Q: Which surface of this bacterial DUF3846 domain-containing protein does the 90-residue minibinder cover?

Target: MKILVVEPMKTPTVQEIDGSLRSMQELVGGTIQAVYPFDDPVALVCNDEGKLLGLPWNRALTDDHGVPYDIVCGTFFVVGIGDENFTSLTEQQIEKYKNKYSHEMILSVPKQPQAQKKPMKKEKHEYER

Starting binder: NAREELAELFIELIALLIELQNLQNEKENLVQDAIANGALEGPEAEEVREIYEELEEEIEEVQRKIRRVRRRKFETLRRAGRGGGNYIRQ

The two are predicted to dock like this:
Amino acid sequence: MKILVVEPMKTPTVQEIDGSLRSMQELVGGTIQAVYPFDDPVALVCNDEGKLLGLPWNRALTDDHGVPYDIVCGTFFVVGIGDENFTSLTEQQIEKYKNKYSHEMILSVPKQPQAQKKPMKKEKHEYER
Amino acid sequence: NAREELAELFIELIALLIELQNLQNEKENLVQDAIANGALEGPEAEEVREIYEELEEEIEEVQRKIRRVRRRKFETLRRAGRGGGNYIRQ
């Protein structure tokens, strides 16, 4: 199974895995989460607890207008979606996502909470439950 | 509207992730300093453990806030009907 592996602060690499759950878990370093932020039959597979574990920031997820709405933490990979299971990426998909994730890097995270950014918004409905 | 809500949630998420990273760095620094000074054993070990536990409690509070933001993001995306949202499957 041919996939695209994306590591924090690195250009993507094409890798081949046997497609087992264990191989996917080893790549992301834990329990897997699959998300589908793309228009074509491709999944993004990452660590389910990547944010909670404080894994390095990798890439943002963007909506249809290119506006970021989430951060993926830790190593993730991109894989094709077949009829019943994940499948190899096509060469066109590899080209597309290798180009995308070569240009959309998050370079670093501040070591201290310096940017005490107060949200500039009209409403603040923040319930702490 | 949904896009405005998602943008506000994203700003909140970024602040929480920075706070979490800083707390985890403090915890790592505490451990490294203790190793360098031989304070993991002996009379200073109790104080090191107490500070470590306080950092763990702060980390857990930030993690609870992160889970809350993720839940609200999911609900906002679901209410919008689509939009390339996150769907968790294992």

A: Two binder helices lie across the target's helical K51, L52 and L53, its loop residue W57, and the stretch from P68 to I71. A short binder strand reaches target Y36. Every structure and binding outcome here comes from prediction, with nothing measured.

Q: With the starting binder as the current lead, what does F10V+Q24L do?

A: Binder F10 rests against target P68 through I71, and Q24 hydrogen-bonds to the backbone of target L53. Predicted binding is weaker. The binder shifts, V10 retains only target Y69, the hydrogen bond disappears, and binder I14 leaves target W57. Either mutation could be responsible.

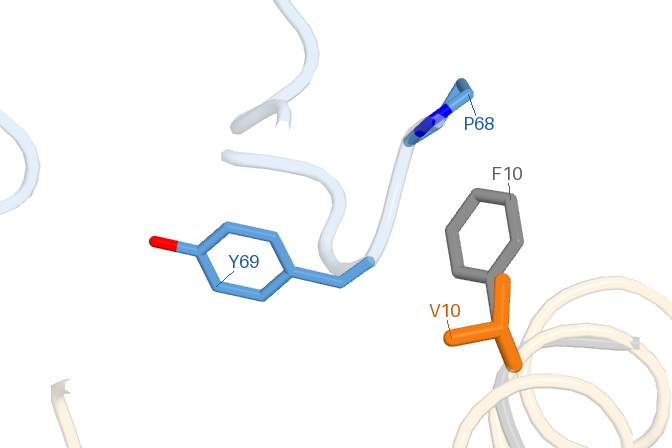
F10V beside target P68 and Y69, with the old binder overlaid on the new pose, the old side chain gray, the new orange and target residues blue. Each close-up shows one of several predicted models, with close polar atoms joined by dashes; only those that persist from model to model count as bonds in the text.

Q: What about E8R+Q63K?

A: E8, in the first helix, has no steady partner, while Q63, in the second, touches target L52 and hydrogen-bonds to its backbone. The pair is predicted to be tolerated. In a shifted pose, K63 still meets L52 without that bond, and binder Q21 reaches target K111, perhaps compensating.

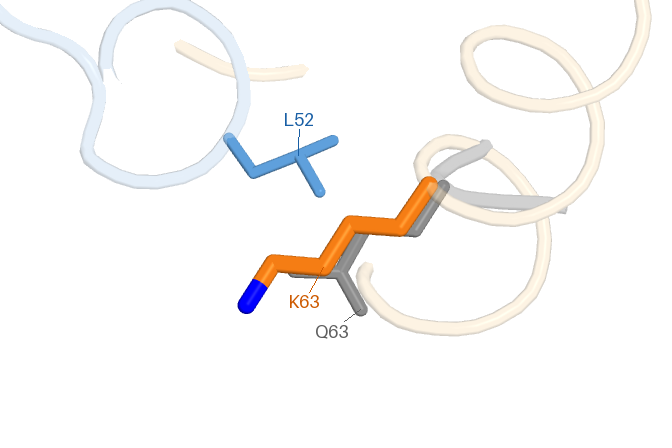
Q63K beside target L52, with the old binder overlaid on the new pose.

Q: And E12K+L13P?

A: Both lie in the first helix, where E12 has no lasting contact and L13 leans on target K51. This variant comes out far behind in the prediction, and it cannot be placed reliably on the target. Proline may disrupt the helix, though its effect is not separated from the charge reversal.

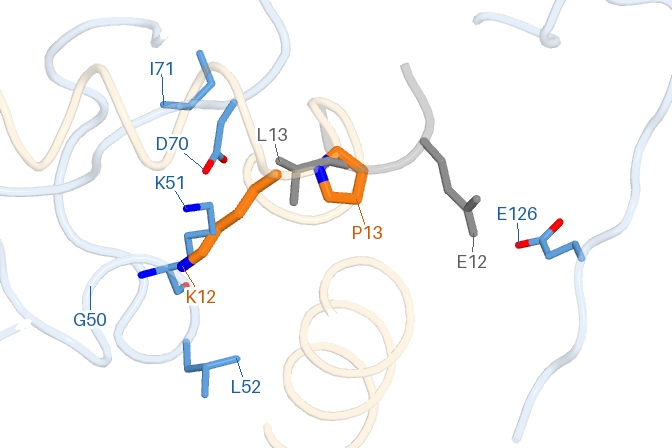
E12K+L13P overlaid on the earlier design's pose, near target K51, L52, D70 and I71.

Q: How does R68E+G85A fare?

A: R68, in the second helix, makes no steady contact, and loop residue G85 only grazes target Y36. Predicted binding is about the same. The pose moves, but both replacements remain similarly uninvolved, which probably explains why.

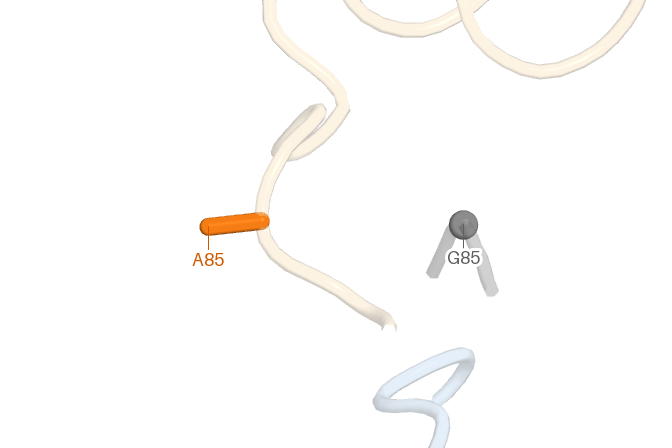
G85A with the old binder overlaid on the new pose and no target residue near enough to draw.

Q: What happens with N22S+Q90Y?

A: N22, in the first helix, brushes target Q112, while Q90, on the strand, brushes target T31, I32 and D48. The variant comes out level in the prediction. S22 has no stable partner in the shifted pose. Y90 settles against target L21 and I32, pairing backbones with the latter, yet these additions bring no evident benefit.

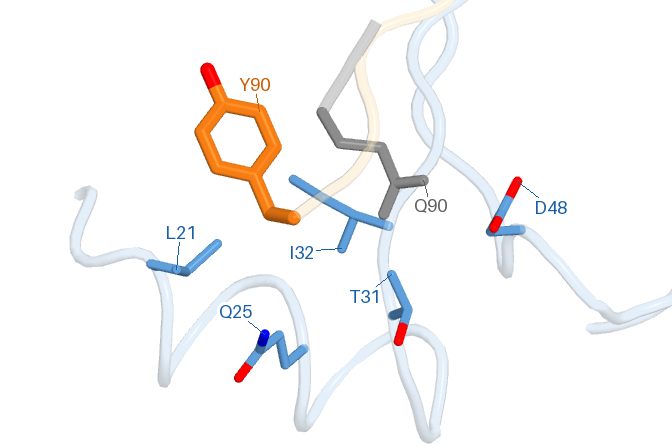
Q90Y among target L21, Q25, T31, I32 and D48.

Q: What does N25W do?

A: N25, in the first helix, only skims target K111. The mutation is predicted to be tolerated. The binder moves and the large ring lies against target K111, Q112 and P113. The contacts do not explain why this extra packing earns nothing.

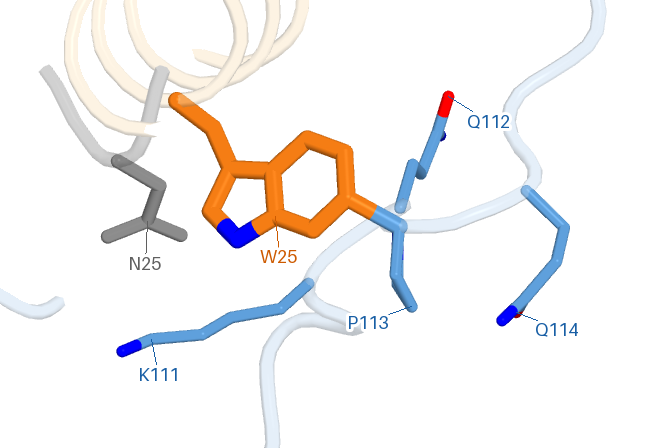
N25W beside target K111, Q112, P113 and Q114.

Q: And D33W+G83K?

A: D33, in the first helix, has no steady partner, and loop residue G83 grazes target D64. This variant is a better predicted binder and becomes the current lead. In a shifted pose, W33 lies on K118 and P119 in the target's lysine-rich tail, while K83 brushes target Y36. Binder L30 also gains target P119, and binder E50 and I51 engage target K121 through a salt bridge and packing, respectively. An aromatic ring suits proline and the hydrocarbon part of lysine, so W33 may help secure the tail, but neither mutation is tested alone.

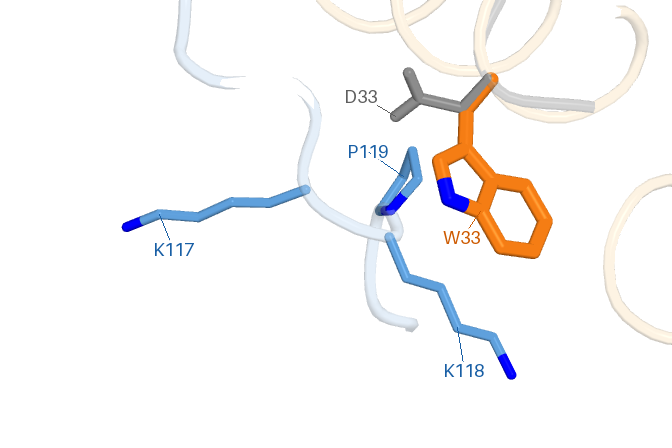
D33W beside target K117, K118 and P119, with the old binder overlaid on the new pose.

Q: On that lead, what comes of I14V+I51L?

A: I14 sits against target W57 and I71, and I51, in the second helix, against target K121. Predicted binding hardly changes. L51 keeps its partner, while the shorter V14 only just reaches its two, suggesting some slack at position 14.

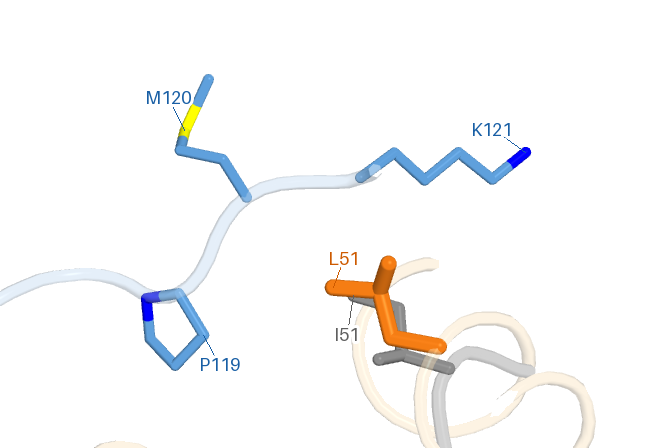
I51L near target P119, M120 and K121.

Q: What about E44S?

A: E44, in the second helix, has a glancing contact with target K118. The variant is neither ahead nor behind in the prediction. S44 loses that touch, which apparently matters little. Elsewhere, binder W33 adds target K117, and binder G85 forms a backbone hydrogen bond with target Y36.

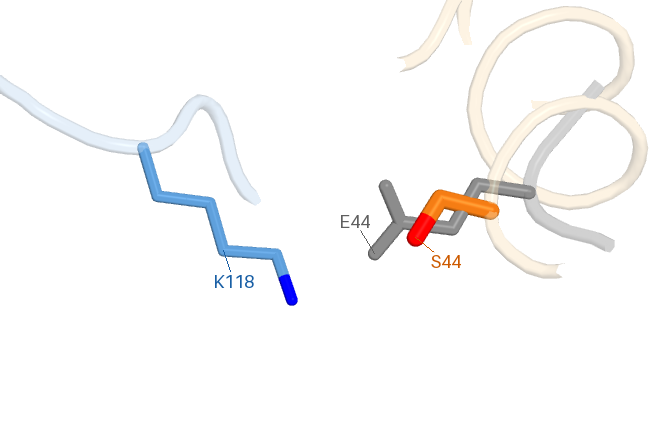
E44S near target K118.

Q: How does L17Y fare?

A: L17, in the first helix, nestles against target K51 and W57. The mutation is predicted to be severely damaging, and no dependable binding pose emerges. Tyrosine is probably too bulky, or its hydroxyl too polar, for the space leucine fills.

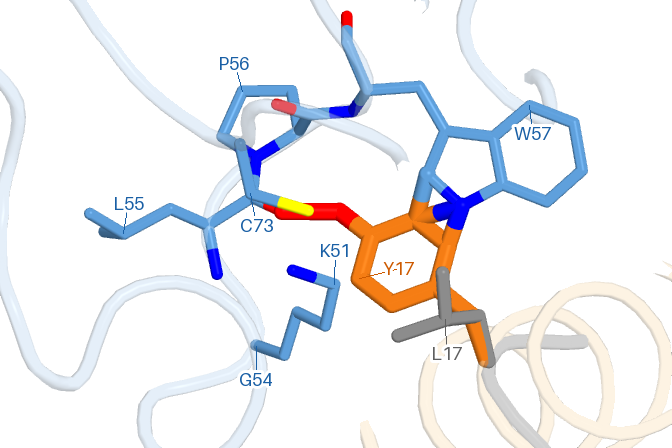
L17Y with target K51, G54, L55, P56, W57 and C73.

Q: And R82M?

A: R82, in the binder's loop, forms a salt bridge with target D64. Predicted binding is much stronger, making this the current lead. M82 merely grazes target D63, but binder W33, K73 and F74 gain packing against target K117, Y69 and V35, respectively. Methionine's own contacts do not explain the gain. Releasing the salt bridge may let the loop and second helix settle more favorably.

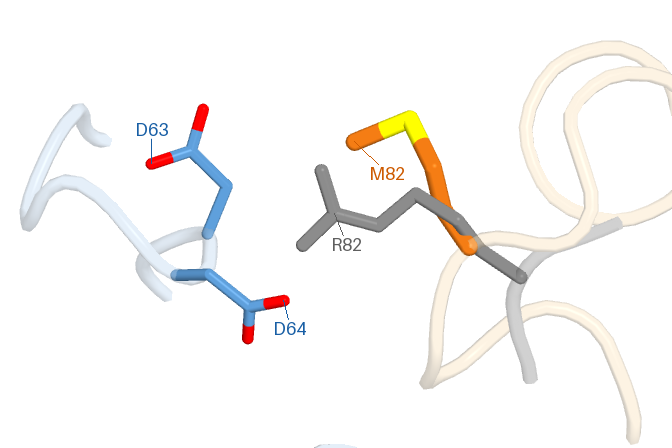
R82M near target D63 and D64.

Q: With M82 carried forward, what does I14L+I88T do?

A: I14 contacts target W57 and I71, and I88, on the strand, pairs its backbone with target A34. Both mutations together are predicted to be tolerated. Those contacts survive, and T88 adds a hydrogen bond to target Y36. Leucine presumably supplies similar hydrophobic bulk, while backbone pairing need not depend on one particular side chain.

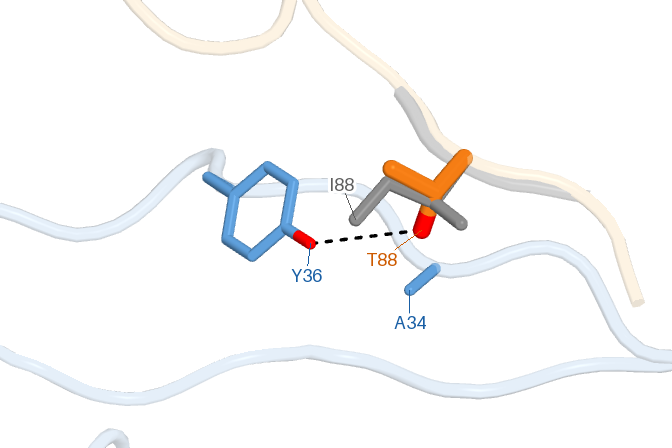
I88T beside target A34 and Y36.

Q: What happens with I51F+N86D?

A: I51 now lies against target M120 and K121, and loop residue N86 skims target A34, V35 and Y36. The prediction puts this variant level with the current lead. F51 extends to target P119 and D86 stays peripheral, so the tail seems to accommodate a ring without rewarding it.

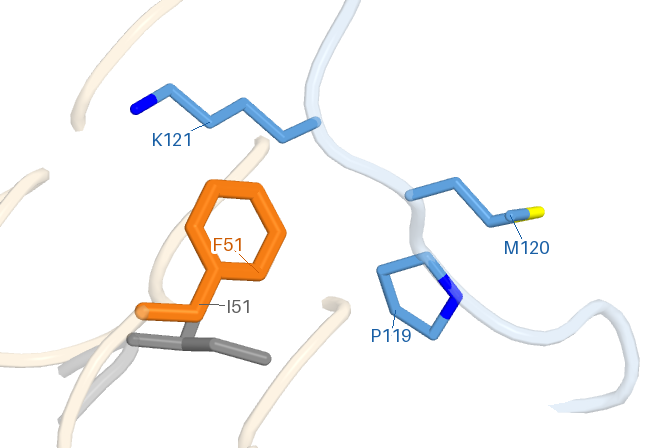
I51F beside target P119, M120 and K121.

Q: What about F10G?

A: F10, in the first helix, spans target P68, Y69, D70 and I71. The variant is a far poorer predicted binder. G10 scarcely reaches Y69, binder I14 loses target W57 and I71, and binder Q90 loses target L21. New contacts from binder L17 to target I71 and binder R70 to target D48 do not compensate. Glycine likely leaves a gap and may also loosen the helix.

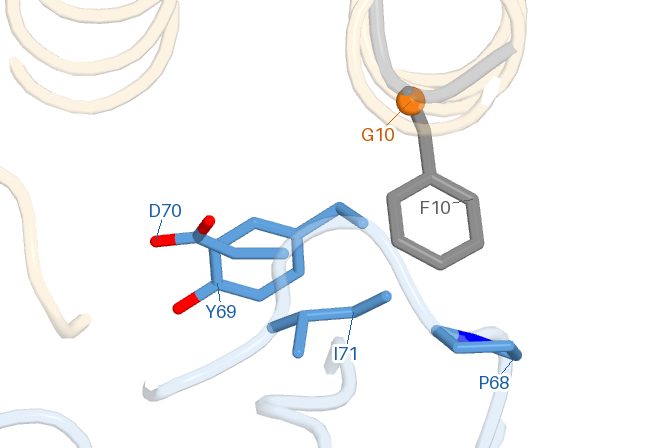
F10G with target P68, Y69, D70 and I71.

Q: And F10V by itself?

A: It replaces the same ring over target P68 through I71. Predicted binding is essentially unchanged. V10 holds target Y69 and D70, while binder L6, L17 and N29 pick up target Y69, C73 and Q114, respectively. A smaller hydrophobic side chain seems sufficient here. That casts suspicion on Q24L in F10V+Q24L, although the lead has changed since that comparison.

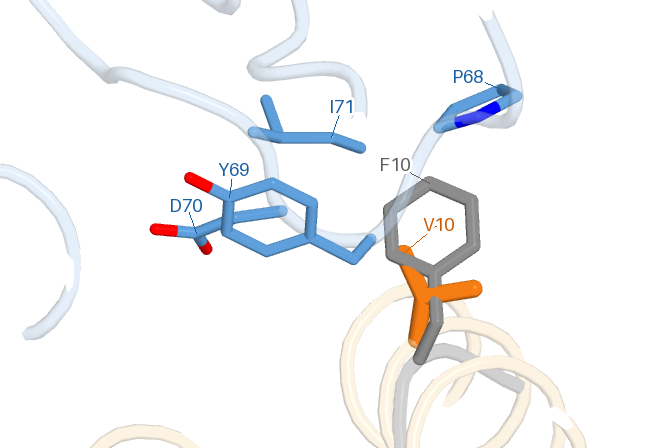
F10V with target P68, Y69, D70 and I71.

Q: How does W33F fare?

A: W33 covers target K117, K118 and P119. The mutation is predicted to be tolerated. F33 keeps only P119, and binder R3 gains a salt bridge with target D64. A ring against the proline may be enough.

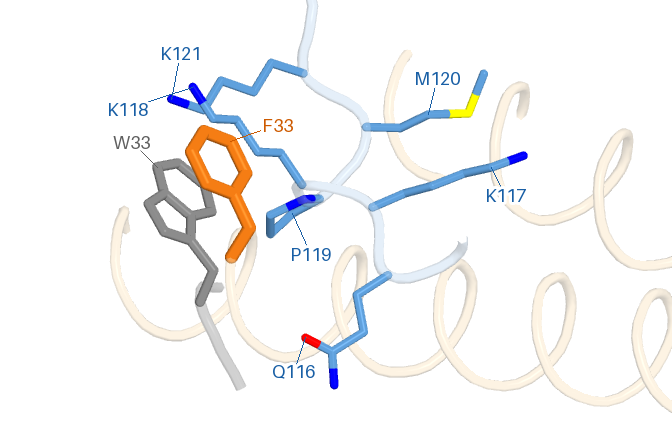
W33F beside the target stretch from Q116 to K121.

Q: What does E47R do?

A: E47, in the second helix, makes a salt bridge with target K118. Predicted binding stays about where it is. R47 loses the bridge and only brushes target K121, suggesting that this individual charge pair is dispensable.

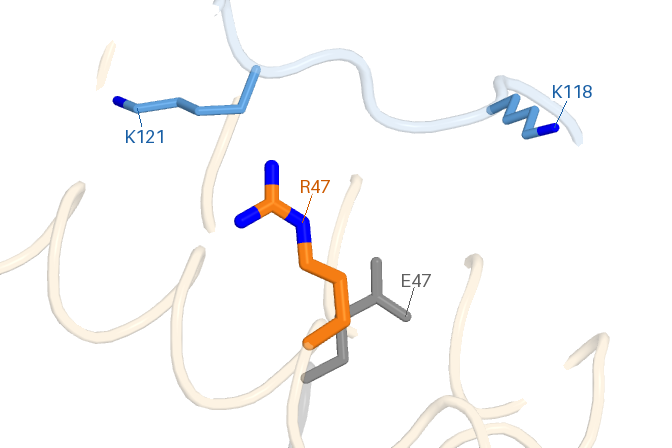
E47R near target K118 and K121.

Q: And I51W?

A: I51 rests on target M120 and K121. This is a comparable predicted binder. W51 retains M120 alone, and the bridge from binder E47 to target K118 disappears. Together with the leucine and phenylalanine variants, this suggests that position 51 accepts hydrophobic side chains of varied size.

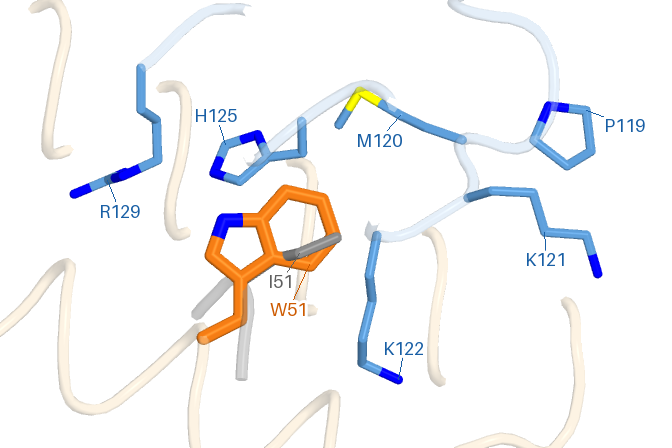
I51W with target P119, M120, K121, K122, H125 and R129.

Q: What comes of L17Y+L30V?

A: Along the first helix, L17 contacts target K51 and W57, and L30 contacts target P119. The pair is predicted to impair binding. V30 keeps its partner, while Y17 leaves K51, lies against target G54, W57 and C73, and hydrogen-bonds to the backbone of target L55. Despite some new contacts elsewhere, binder I18 loses target W57 and binder E47 loses target K118. Given its earlier result alone, tyrosine is the likelier cause, perhaps by crowding its neighbors.

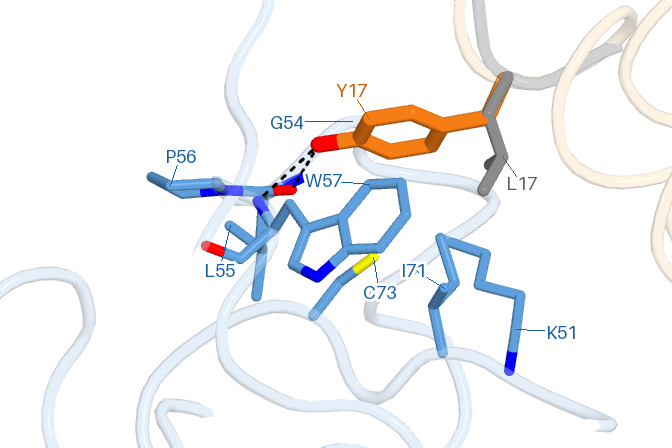
L17Y among target K51, G54, L55, W57, I71 and C73.

Q: Which design ranks highest overall?

A: The one carrying D33W+G83K+R82M, whose predicted binding is far stronger than that of the start, with a confidently modelled interface.

Its sequence: NAREELAELFIELIALLIELQNLQNEKENLVQWAIANGALEGPEAEEVREIYEELEEEIEEVQRKIRRVRRRKFETLRRAGMKGGNYIRQ

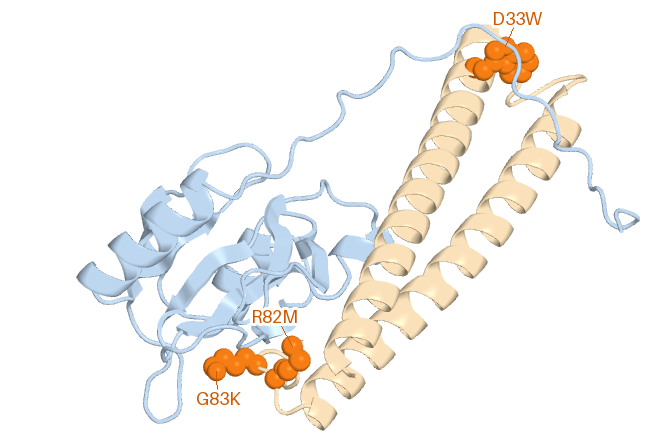
The whole final complex, with the target pale blue, the binder pale orange and the side chains of D33W+G83K+R82M as orange spheres.

Q: So what does this target want from a binder?

A: The predictions favor a hydrophobic helix face, with binder positions 10, 13, 14, 17 and 18 covering target K51, W57 and P68 through I71. Position 10 accepts phenylalanine or valine, 14 accepts isoleucine, leucine or valine, and 17 prefers leucine to tyrosine. Nearby, binder L20, Q63, I66 and R67 surround target L52.

At the target's tail, they favor an aromatic residue at binder position 33 against target P119, with hydrophobic support at binder positions 30 and 51. Binder glutamates pair with the tail's lysines, though E44 and E47 are each replaceable.

In the binder's loop, methionine is favored over arginine at 82. In the final model, binder K83 forms a salt bridge with target D39, while binder G84, I88 and Q90 pair backbones with target Y36, A34 and I32, respectively.

The predictions argue against glycine at binder position 10, tyrosine at 17 and probably proline at 13, and more tentatively against leucine at 24. They also give little reason to add bulk at 25, 51 or 90, where larger rings leave predicted binding about the same.